The surface this binder covers is mostly a sheet of strands, bordered by loops, on a DUF3598 domain-containing protein from Candidatus Sysuiplasma superficiale. It mixes greasy side chains with charged ones. The binder, a 68-residue minibinder, meets it mainly with its opening loop and first two helices.

Target sequence: MTHDSIKVFQRLCFLEGEWTGKFNTSDPRTRYTDILRCSVDDGRIHCSSAIHLNGEELGRRNFEIWQEEGRVNGVWEIDGNRTPLYVCEYEEERDEFLFNLADSPTSLDYRTIRRIDMMNFITMEQIPKEGTSAVETLQVEYHRTL

Starting binder: MKKSASAEEIVKIVAKIFKNPSDKDDYEKFVRASNFTTAIFAVQGDQEKADELKELFSKLIKKYKKRL

Backbone model:
Amino acid sequence: MTHDSIKVFQRLCFLEGEWTGKFNTSDPRTRYTDILRCSVDDGRIHCSSAIHLNGEELGRRNFEIWQEEGRVNGVWEIDGNRTPLYVCEYEEERDEFLFNLADSPTSLDYRTIRRIDMMNFITMEQIPKEGTSAVETLQVEYHRTL
Amino acid sequence: MKKSASAEEIVKIVAKIFKNPSDKDDYEKFVRASNFTTAIFAVQGDQEKADELKELFSKLIKKYKKRL
Repeated sequence: MTHDSIKVFQRLCFLEGEWTGKFNTSDPRTRYTDILRCSVDDGRIHCSSAIHLNGEELGRRNFEIWQEEGRVNGVWEIDGNRTPLYVCEYEEERDEFLFNLADSPTSLDYRTIRRIDMMNFITMEQIPKEGTSAVETLQVEYHRTL
Repeated sequence: MKKSASAEEIVKIVAKIFKNPSDKDDYEKFVRASNFTTAIFAVQGDQEKADELKELFSKLIKKYKKRL
């Protein structure tokens, strides 16, 4: 099923607001959390993230999503290091936004945002491990706080 | 708040949770936490920080393994 990029971007605007995320880990002594703040301005979604371990801040990142020339684009940034460009595809049955690398769309390096309801969404971020066929995968469950 | 914590600061935060891994189970959980923390930065595209973390964690992992 094909969706208009403008409509896909408008659906992504649900991200506007504040969210607390919990990373999926197996050890209760290691609570990785994210405080995420997203705004929509001039046709762009700007998100800032502060990742913590047991309340201590580890790092900050940003990401930006925008519609341009019939595509929905995404870029992630941490400490001035930007990812390559990702392009979004929307799957309606799962209410899921899949971001693949623009220059390598079959890569195992991709991101998803899956909307669960008005207050909850799940992200998955995946990147190939150098020198192996394995991947690193991070899953975060976000709940709206504002 | 313009920058993430340094690799050294991050390693200290993780190691504080597992100050003295004294048995195999705690050692394995420290290794998993080290890998997960490193992955957070690798997935975000900060491979330089991820490589620094791998190096620093590897030194601690080797040290703790000798004590098992």

All structures and outcomes here are computed, and none has been measured. Each variant is compared with the template, the best design so far, and every change is made in the binder.

## Position 44

Say we engineer Q44M into the binder: is a gain, a loss or no real change in binding predicted? A gain. In helix 2, Q44 lies against target R61 and I78 and hydrogen-bonds to E125. Methionine gives up that bond, keeps the other neighbours and reaches target I51, suggesting that a flexible nonpolar chain suits this spot better than an amide. Q44M enters the template.

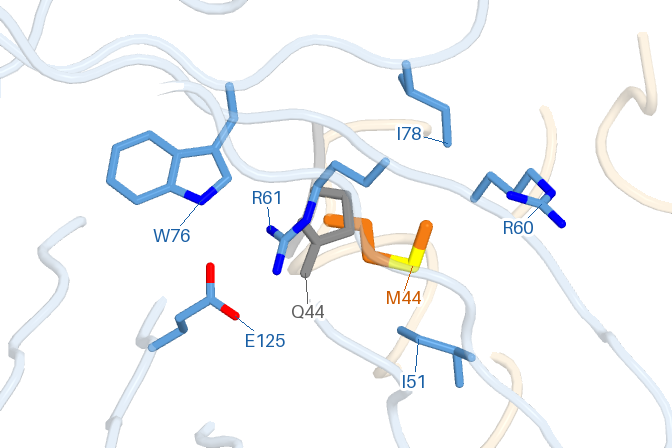
Q44M near target I51, R61, I78 and E125, with the old side chain gray, the new one orange and target residues blue. Throughout, dashed lines are the polar contacts of just the one model drawn; the text goes by what most predictions agree on, which may be fewer bonds.

## Position 5

Will A5K let the binder engage the target more strongly? No, about as strongly, by prediction. This loop residue keeps its backbone hydrogen bond with target L58, and lysine adds one to the backbone of E57. Meanwhile binder K16 loses its salt bridge to target E56, so the effects may cancel. The template keeps A5.

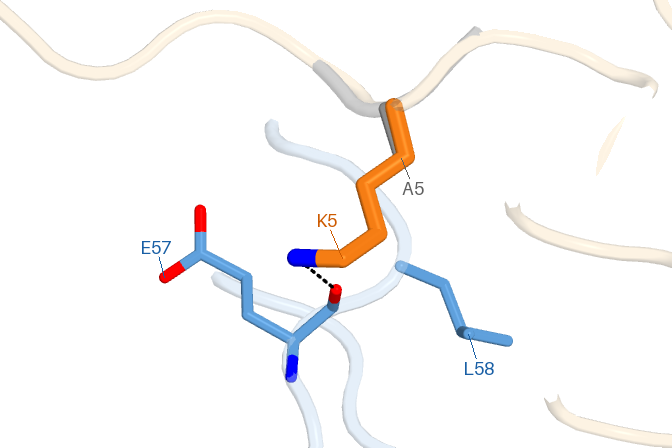
A5K beside target E57 and L58.

## Position 37

How does T37V alter the modelled interaction? It diminishes it. Valine is about the size of threonine but lacks the hydroxyl, so a hydrogen bond from helix 2 to target Y32 becomes simple contact. The backbone bond from binder A33 to that tyrosine also goes. Y32 appears to need a polar partner here, and T37 stays.

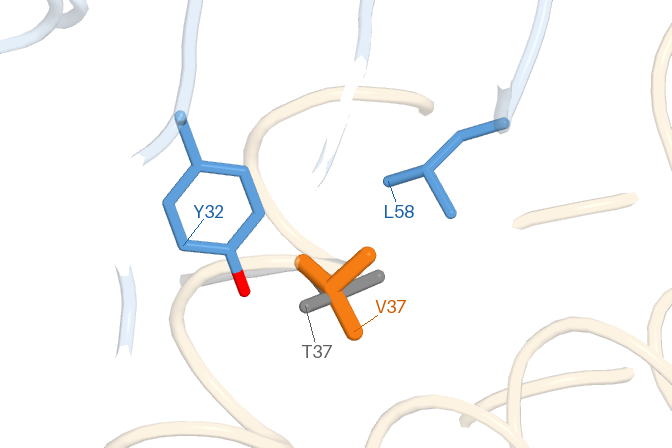
T37V with target Y32 and L58.

## Positions 5, 24 and 36

If we make A5K, K24E and F36L, do we lose affinity? Yes, predicted affinity falls. In helix 2, F36 rests against target F23, T25, Y32 and L138, while the smaller leucine misses F23 and L138. A5K is neutral alone, and position 24 has no steady target contact either way. The lost ring is therefore the likeliest cause, though it is not isolated.

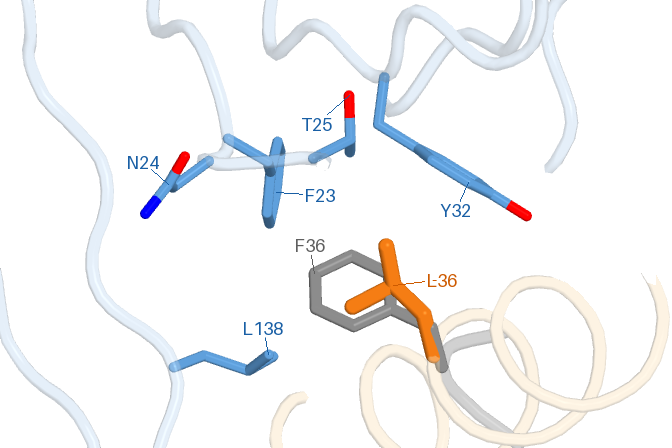
F36L among target F23, T25, Y32 and L138.

## Positions 18, 36 and 43

Say we introduce F18Y, F36L and V43I: gain, loss or no real change? A predicted loss. Tyrosine in the loop after helix 1 hydrogen-bonds to target D27 but leaves T30, and isoleucine in helix 2 adds contact with target T137. Leucine again falls short of target F23 and L138, which the new contacts may be unable to offset.

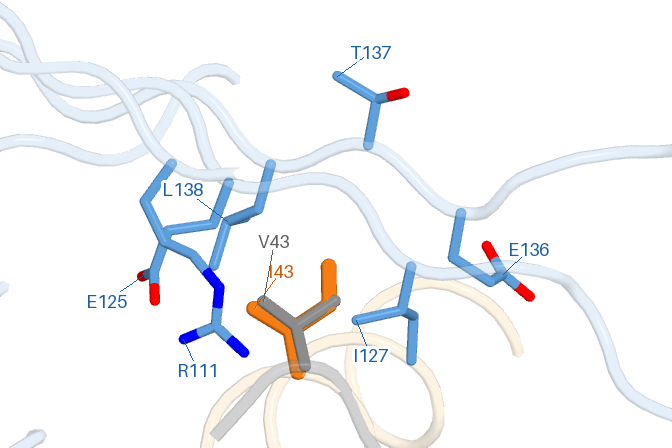
V43I near target E125, I127, E136, T137 and L138.

## Position 33

Will A33Y make the binder engage more strongly? No, about as strongly in the model. Tyrosine preserves alanine's backbone bond to target Y32, spreads over T25, D27 and T30, and hydrogen-bonds to S26 and D27. Binder S4 loses its bond to the backbone of target R60. A richer set of contacts need not mean a better design, and the template keeps A33.

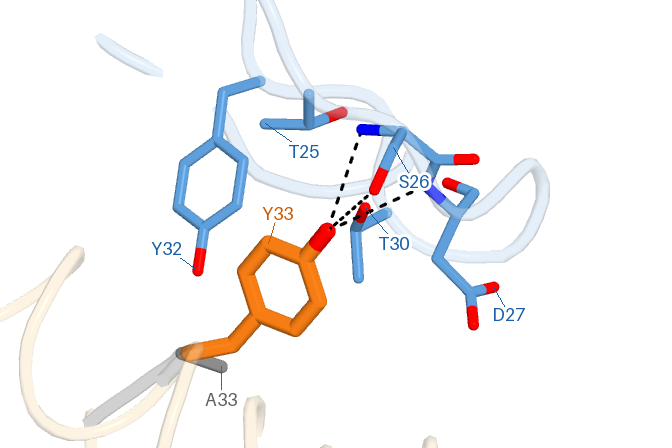
A33Y alongside target T25, S26, D27, T30 and Y32.

## Position 16

What does K16N do to the predicted interaction? It leaves it essentially unaltered. K16 in helix 1 forms a salt bridge with target E56, whereas asparagine finds no steady partner. The bridge seems dispensable, as charge pairs exposed to water often are. With nothing gained, K16 stays.

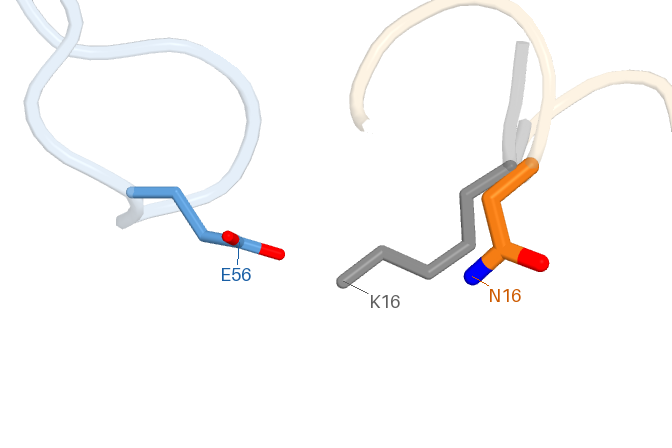
K16N near target E56.

## Positions 5, 33 and 36

Do A5K, A33L and F36L together cost affinity? Yes, it is expected to fall. K5 keeps its backbone bond with target L58. L33 touches target T30 and Y32 but loses the backbone bond to Y32, and L36 retains only Y32 among the ring's neighbours. Either leucine could be responsible.

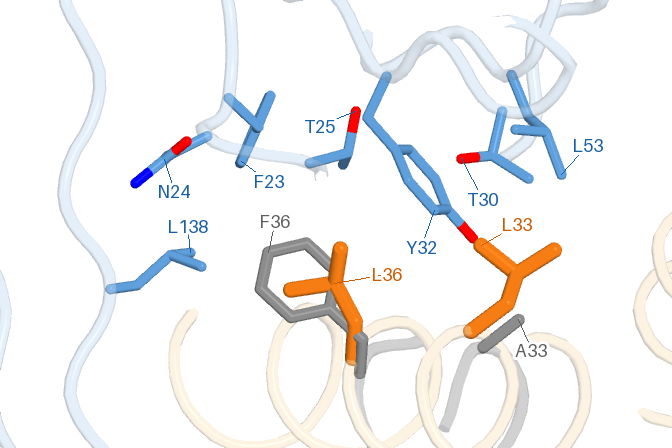
F36L and A33L with target F23, T25, T30, Y32 and L138.

## Positions 10, 39 and 41

Suppose we build in I10E, A39P and F41Y: which way does predicted binding move? It drops sharply. Glutamate in helix 1 places a charge against greasy target L58. Proline still touches target E136 but may strain helix 2, and Y41 only grazes L58, where F41 rests against both L58 and G59. Each is a plausible culprit.

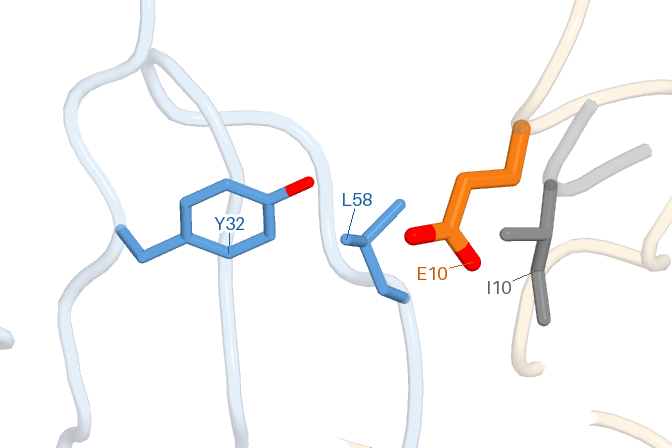
I10E near target L58 and Y32.

## Positions 4, 5 and 33

Will S4G, A5V and A33R strengthen engagement? No, it is predicted to be far weaker. The opening loop loses its hydrogen bonds to the backbone of target R60 and L58, although valine still touches L58. Arginine reaches target T30 but loses the backbone bond to Y32. Loosening the loop and helix 2 together may explain the size of the fall.

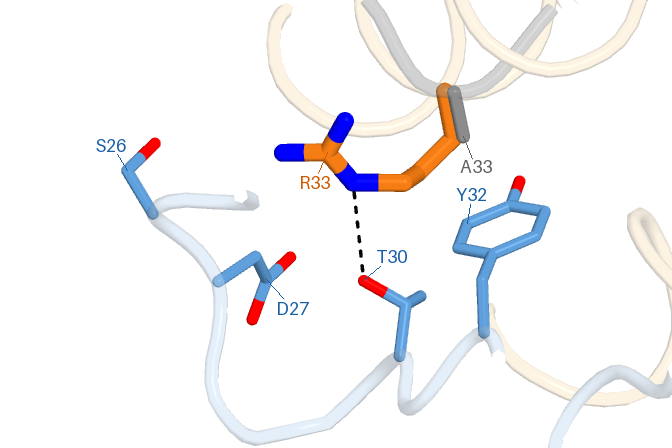
A33R with target S26, D27, T30 and Y32.

## Positions 5, 10 and 33

How do A5S, I10R and A33V affect the computed interaction? It is greatly diminished. S5 loses steady contact with the target, and binder S4 loses its bond to target R60. R10 hydrogen-bonds to the backbone of target L58 but brings a charge beside that leucine. V33 keeps the bond to target Y32 and adds T30, so the trouble may lie around L58.

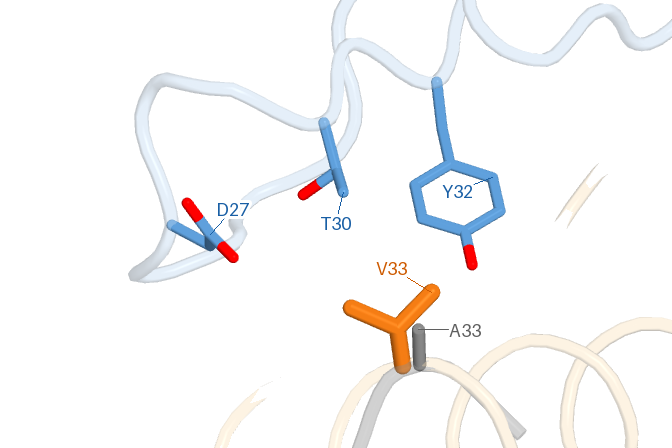
A33V near target D27, T30 and Y32.

## Positions 10, 18 and 29

If we make I10E, F18Y and K29R, do we lose affinity? Yes, predicted affinity falls steeply. Y18 gains a hydrogen bond to target D27, and binder R29 gains a salt bridge to it while remaining near the like-charged target R29. With E10 beside target L58, however, binder A5 and I13 both lose hold of that leucine. Every variant with a charge at position 10 has fared badly, though always alongside other changes.

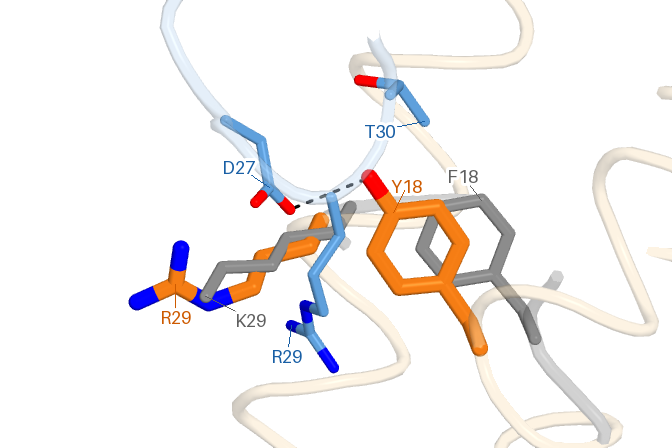
F18Y and K29R with target D27, R29 and T30.

## Another side chain at 33

Say we engineer A33I alone: gain, loss or no real change? A loss is predicted. Isoleucine touches target T30, but the backbone bond to Y32 disappears, as does the contact of binder K29 with target D27. Size alone cannot explain this, since tyrosine is tolerated. Branching close to the backbone may shift how helix 2 sits.

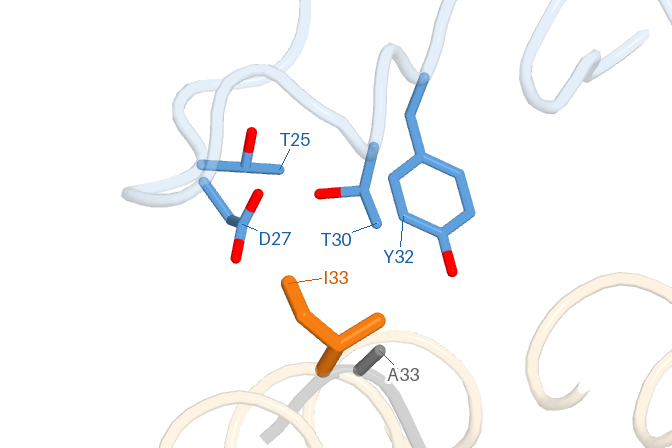
A33I among target T25, D27, T30 and Y32.

## Positions 36, 39 and 41

Will F36A, A39H and F41W let the binder engage more strongly? No, less strongly, by prediction. Histidine adds hydrogen bonds to target E136 and the backbone of T137, and tryptophan extends to target I78. Alanine cannot reach target F23 or L138, and the gap it leaves probably outweighs those additions.

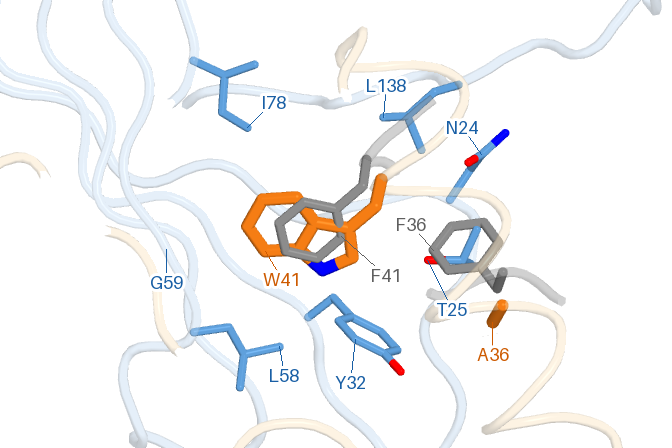
F36A and F41W with target T25, Y32, L58, G59, I78 and L138.

## Position 36

How does F36W alter the modelled interaction? It diminishes it greatly. Tryptophan keeps target T25 and L138 and picks up N24, but leaves F23 and Y32. Binder I40 also parts from target L138. With this change isolated, the site appears to favor the particular shape of phenylalanine over a larger ring.

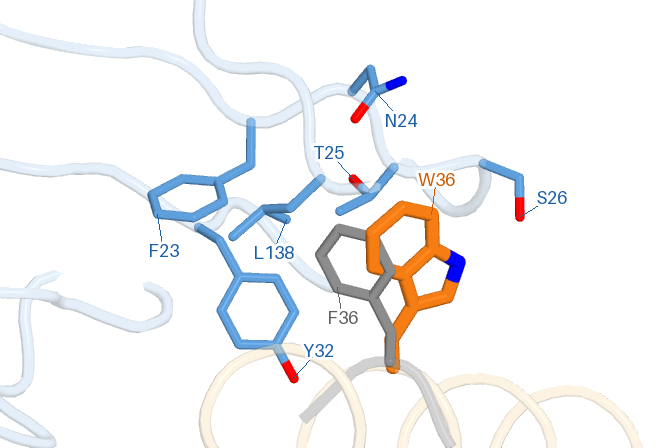
F36W near target F23, N24, T25, Y32 and L138.

## Positions 13, 16 and 18

Do we give up affinity with I13L, K16P and F18A? Yes, it falls in the prediction. L13 loses target L53, and A18 no longer reaches target R29 or T30. P16 drops the salt bridge to target E56, but K16N does so harmlessly. Thinner packing, or proline's disturbance of helix 1, is the more likely explanation.

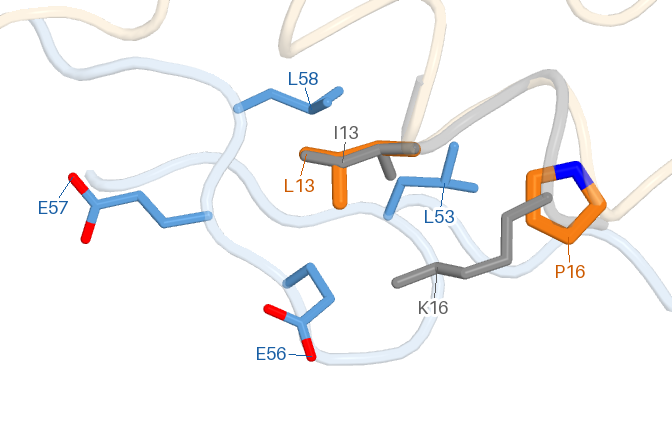
I13L and K16P beside target L53, E56 and L58.

## Positions 33, 43 and 44

Say we combine A33G, V43K and M44F: what happens to predicted binding? A large loss. Glycine, which tends to destabilize helices, only brushes target Y32. K43 hydrogen-bonds to the target backbone at L108, R111 and Q126, but carries a charge in beside I127 and L138. F44 gains target F23 and loses I78. The contacts do not single out a cause.

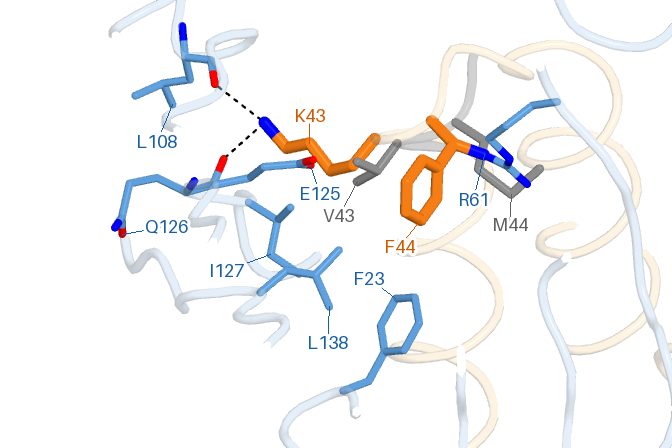
V43K and M44F with target F23, R61, L108, Q126, I127 and L138.

## Positions 32, 39 and 46

Will R32E, A39K and D46N let the binder engage more strongly? Yes, more strongly, by prediction. In the loop after helix 2, N46 keeps contact with target I78 and replaces a like-charge encounter with D79 by a hydrogen bond. K39 lies against acidic target E136 and bonds to the backbone of T137, while E32 only skims target S26. Better charge matching may explain the gain, but no change can be credited alone. All three enter the template.

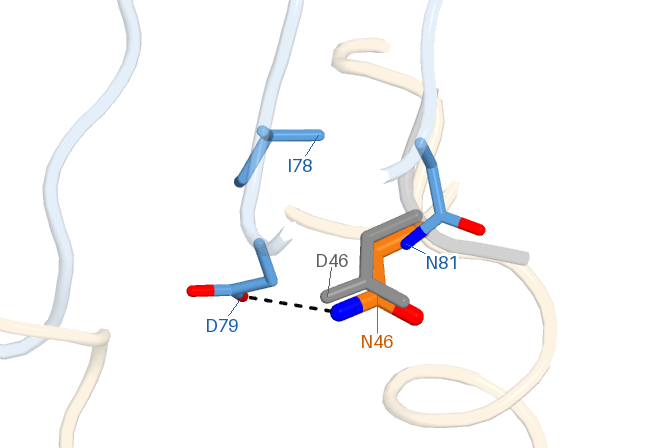
D46N beside target I78, D79 and N81.

## Positions 2, 14 and 39

How do K2Y, V14M and K39E alter the computed interaction? It is diminished. Y2 in the opening loop removes a like-charge pairing with target R60, and M14 in helix 1 makes only glancing contacts. E39 keeps the bond to target T137 but sets a negative charge beside E136. That repulsion is a plausible cause, though binder I13 and I17 also lose contacts. The template stands.

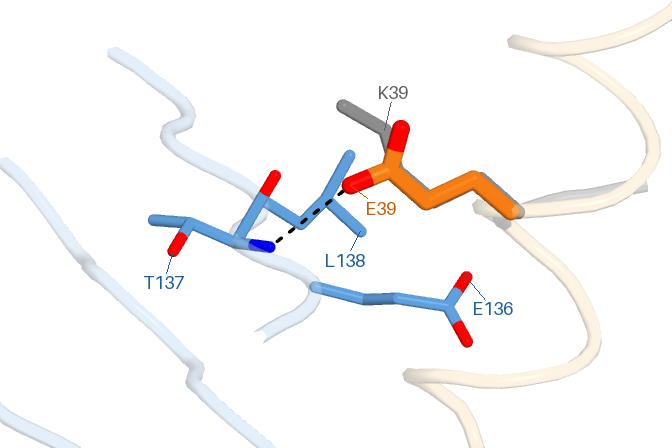
K39E near target E136, T137 and L138.

## What this target wants

The best design carries Q44M, R32E, A39K and D46N. It is predicted to bind far better than the start, with a confidently modelled interface.

Final binder: MKKSASAEEIVKIVAKIFKNPSDKDDYEKFVEASNFTTKIFAVMGNQEKADELKELFSKLIKKYKKRL

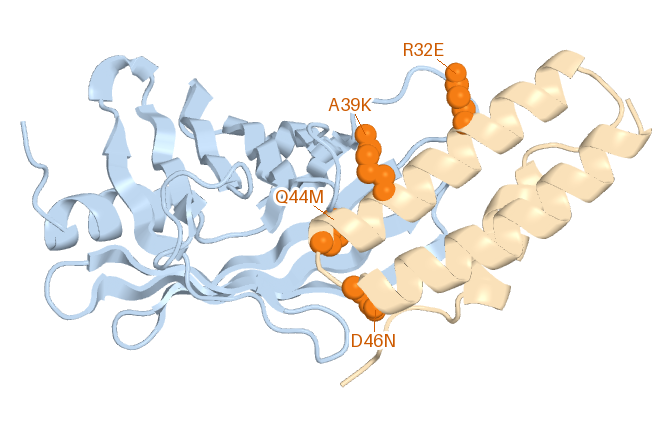
The whole final complex, with the target pale blue, the binder pale orange and the side chains that differ from the start as orange spheres.

The predictions favor an interface carried by helix 2. They favor phenylalanine at 36 against target F23, Y32 and L138, threonine at 37 to hydrogen-bond with Y32, and methionine at 44 against target I51, R61 and I78. Binder I40 and V43 complete this nonpolar face. At 33, alanine suffices and tyrosine is tolerated, both keeping the backbone bond to target Y32.

With less certainty, because the changes come in groups, they favor nonpolar I10 and I13 over target L58, an opening loop that keeps its hydrogen bonds, lysine at 39 beside target E136, and asparagine at 46 beside target D79. The salt bridge from binder K16 appears optional.

The predictions argue against resizing F36, removing the hydroxyl at 37 or putting isoleucine at 33. More tentatively, they discourage a charge at 10 or 43, proline or glycine within the helices, and acids facing target E136 or D79.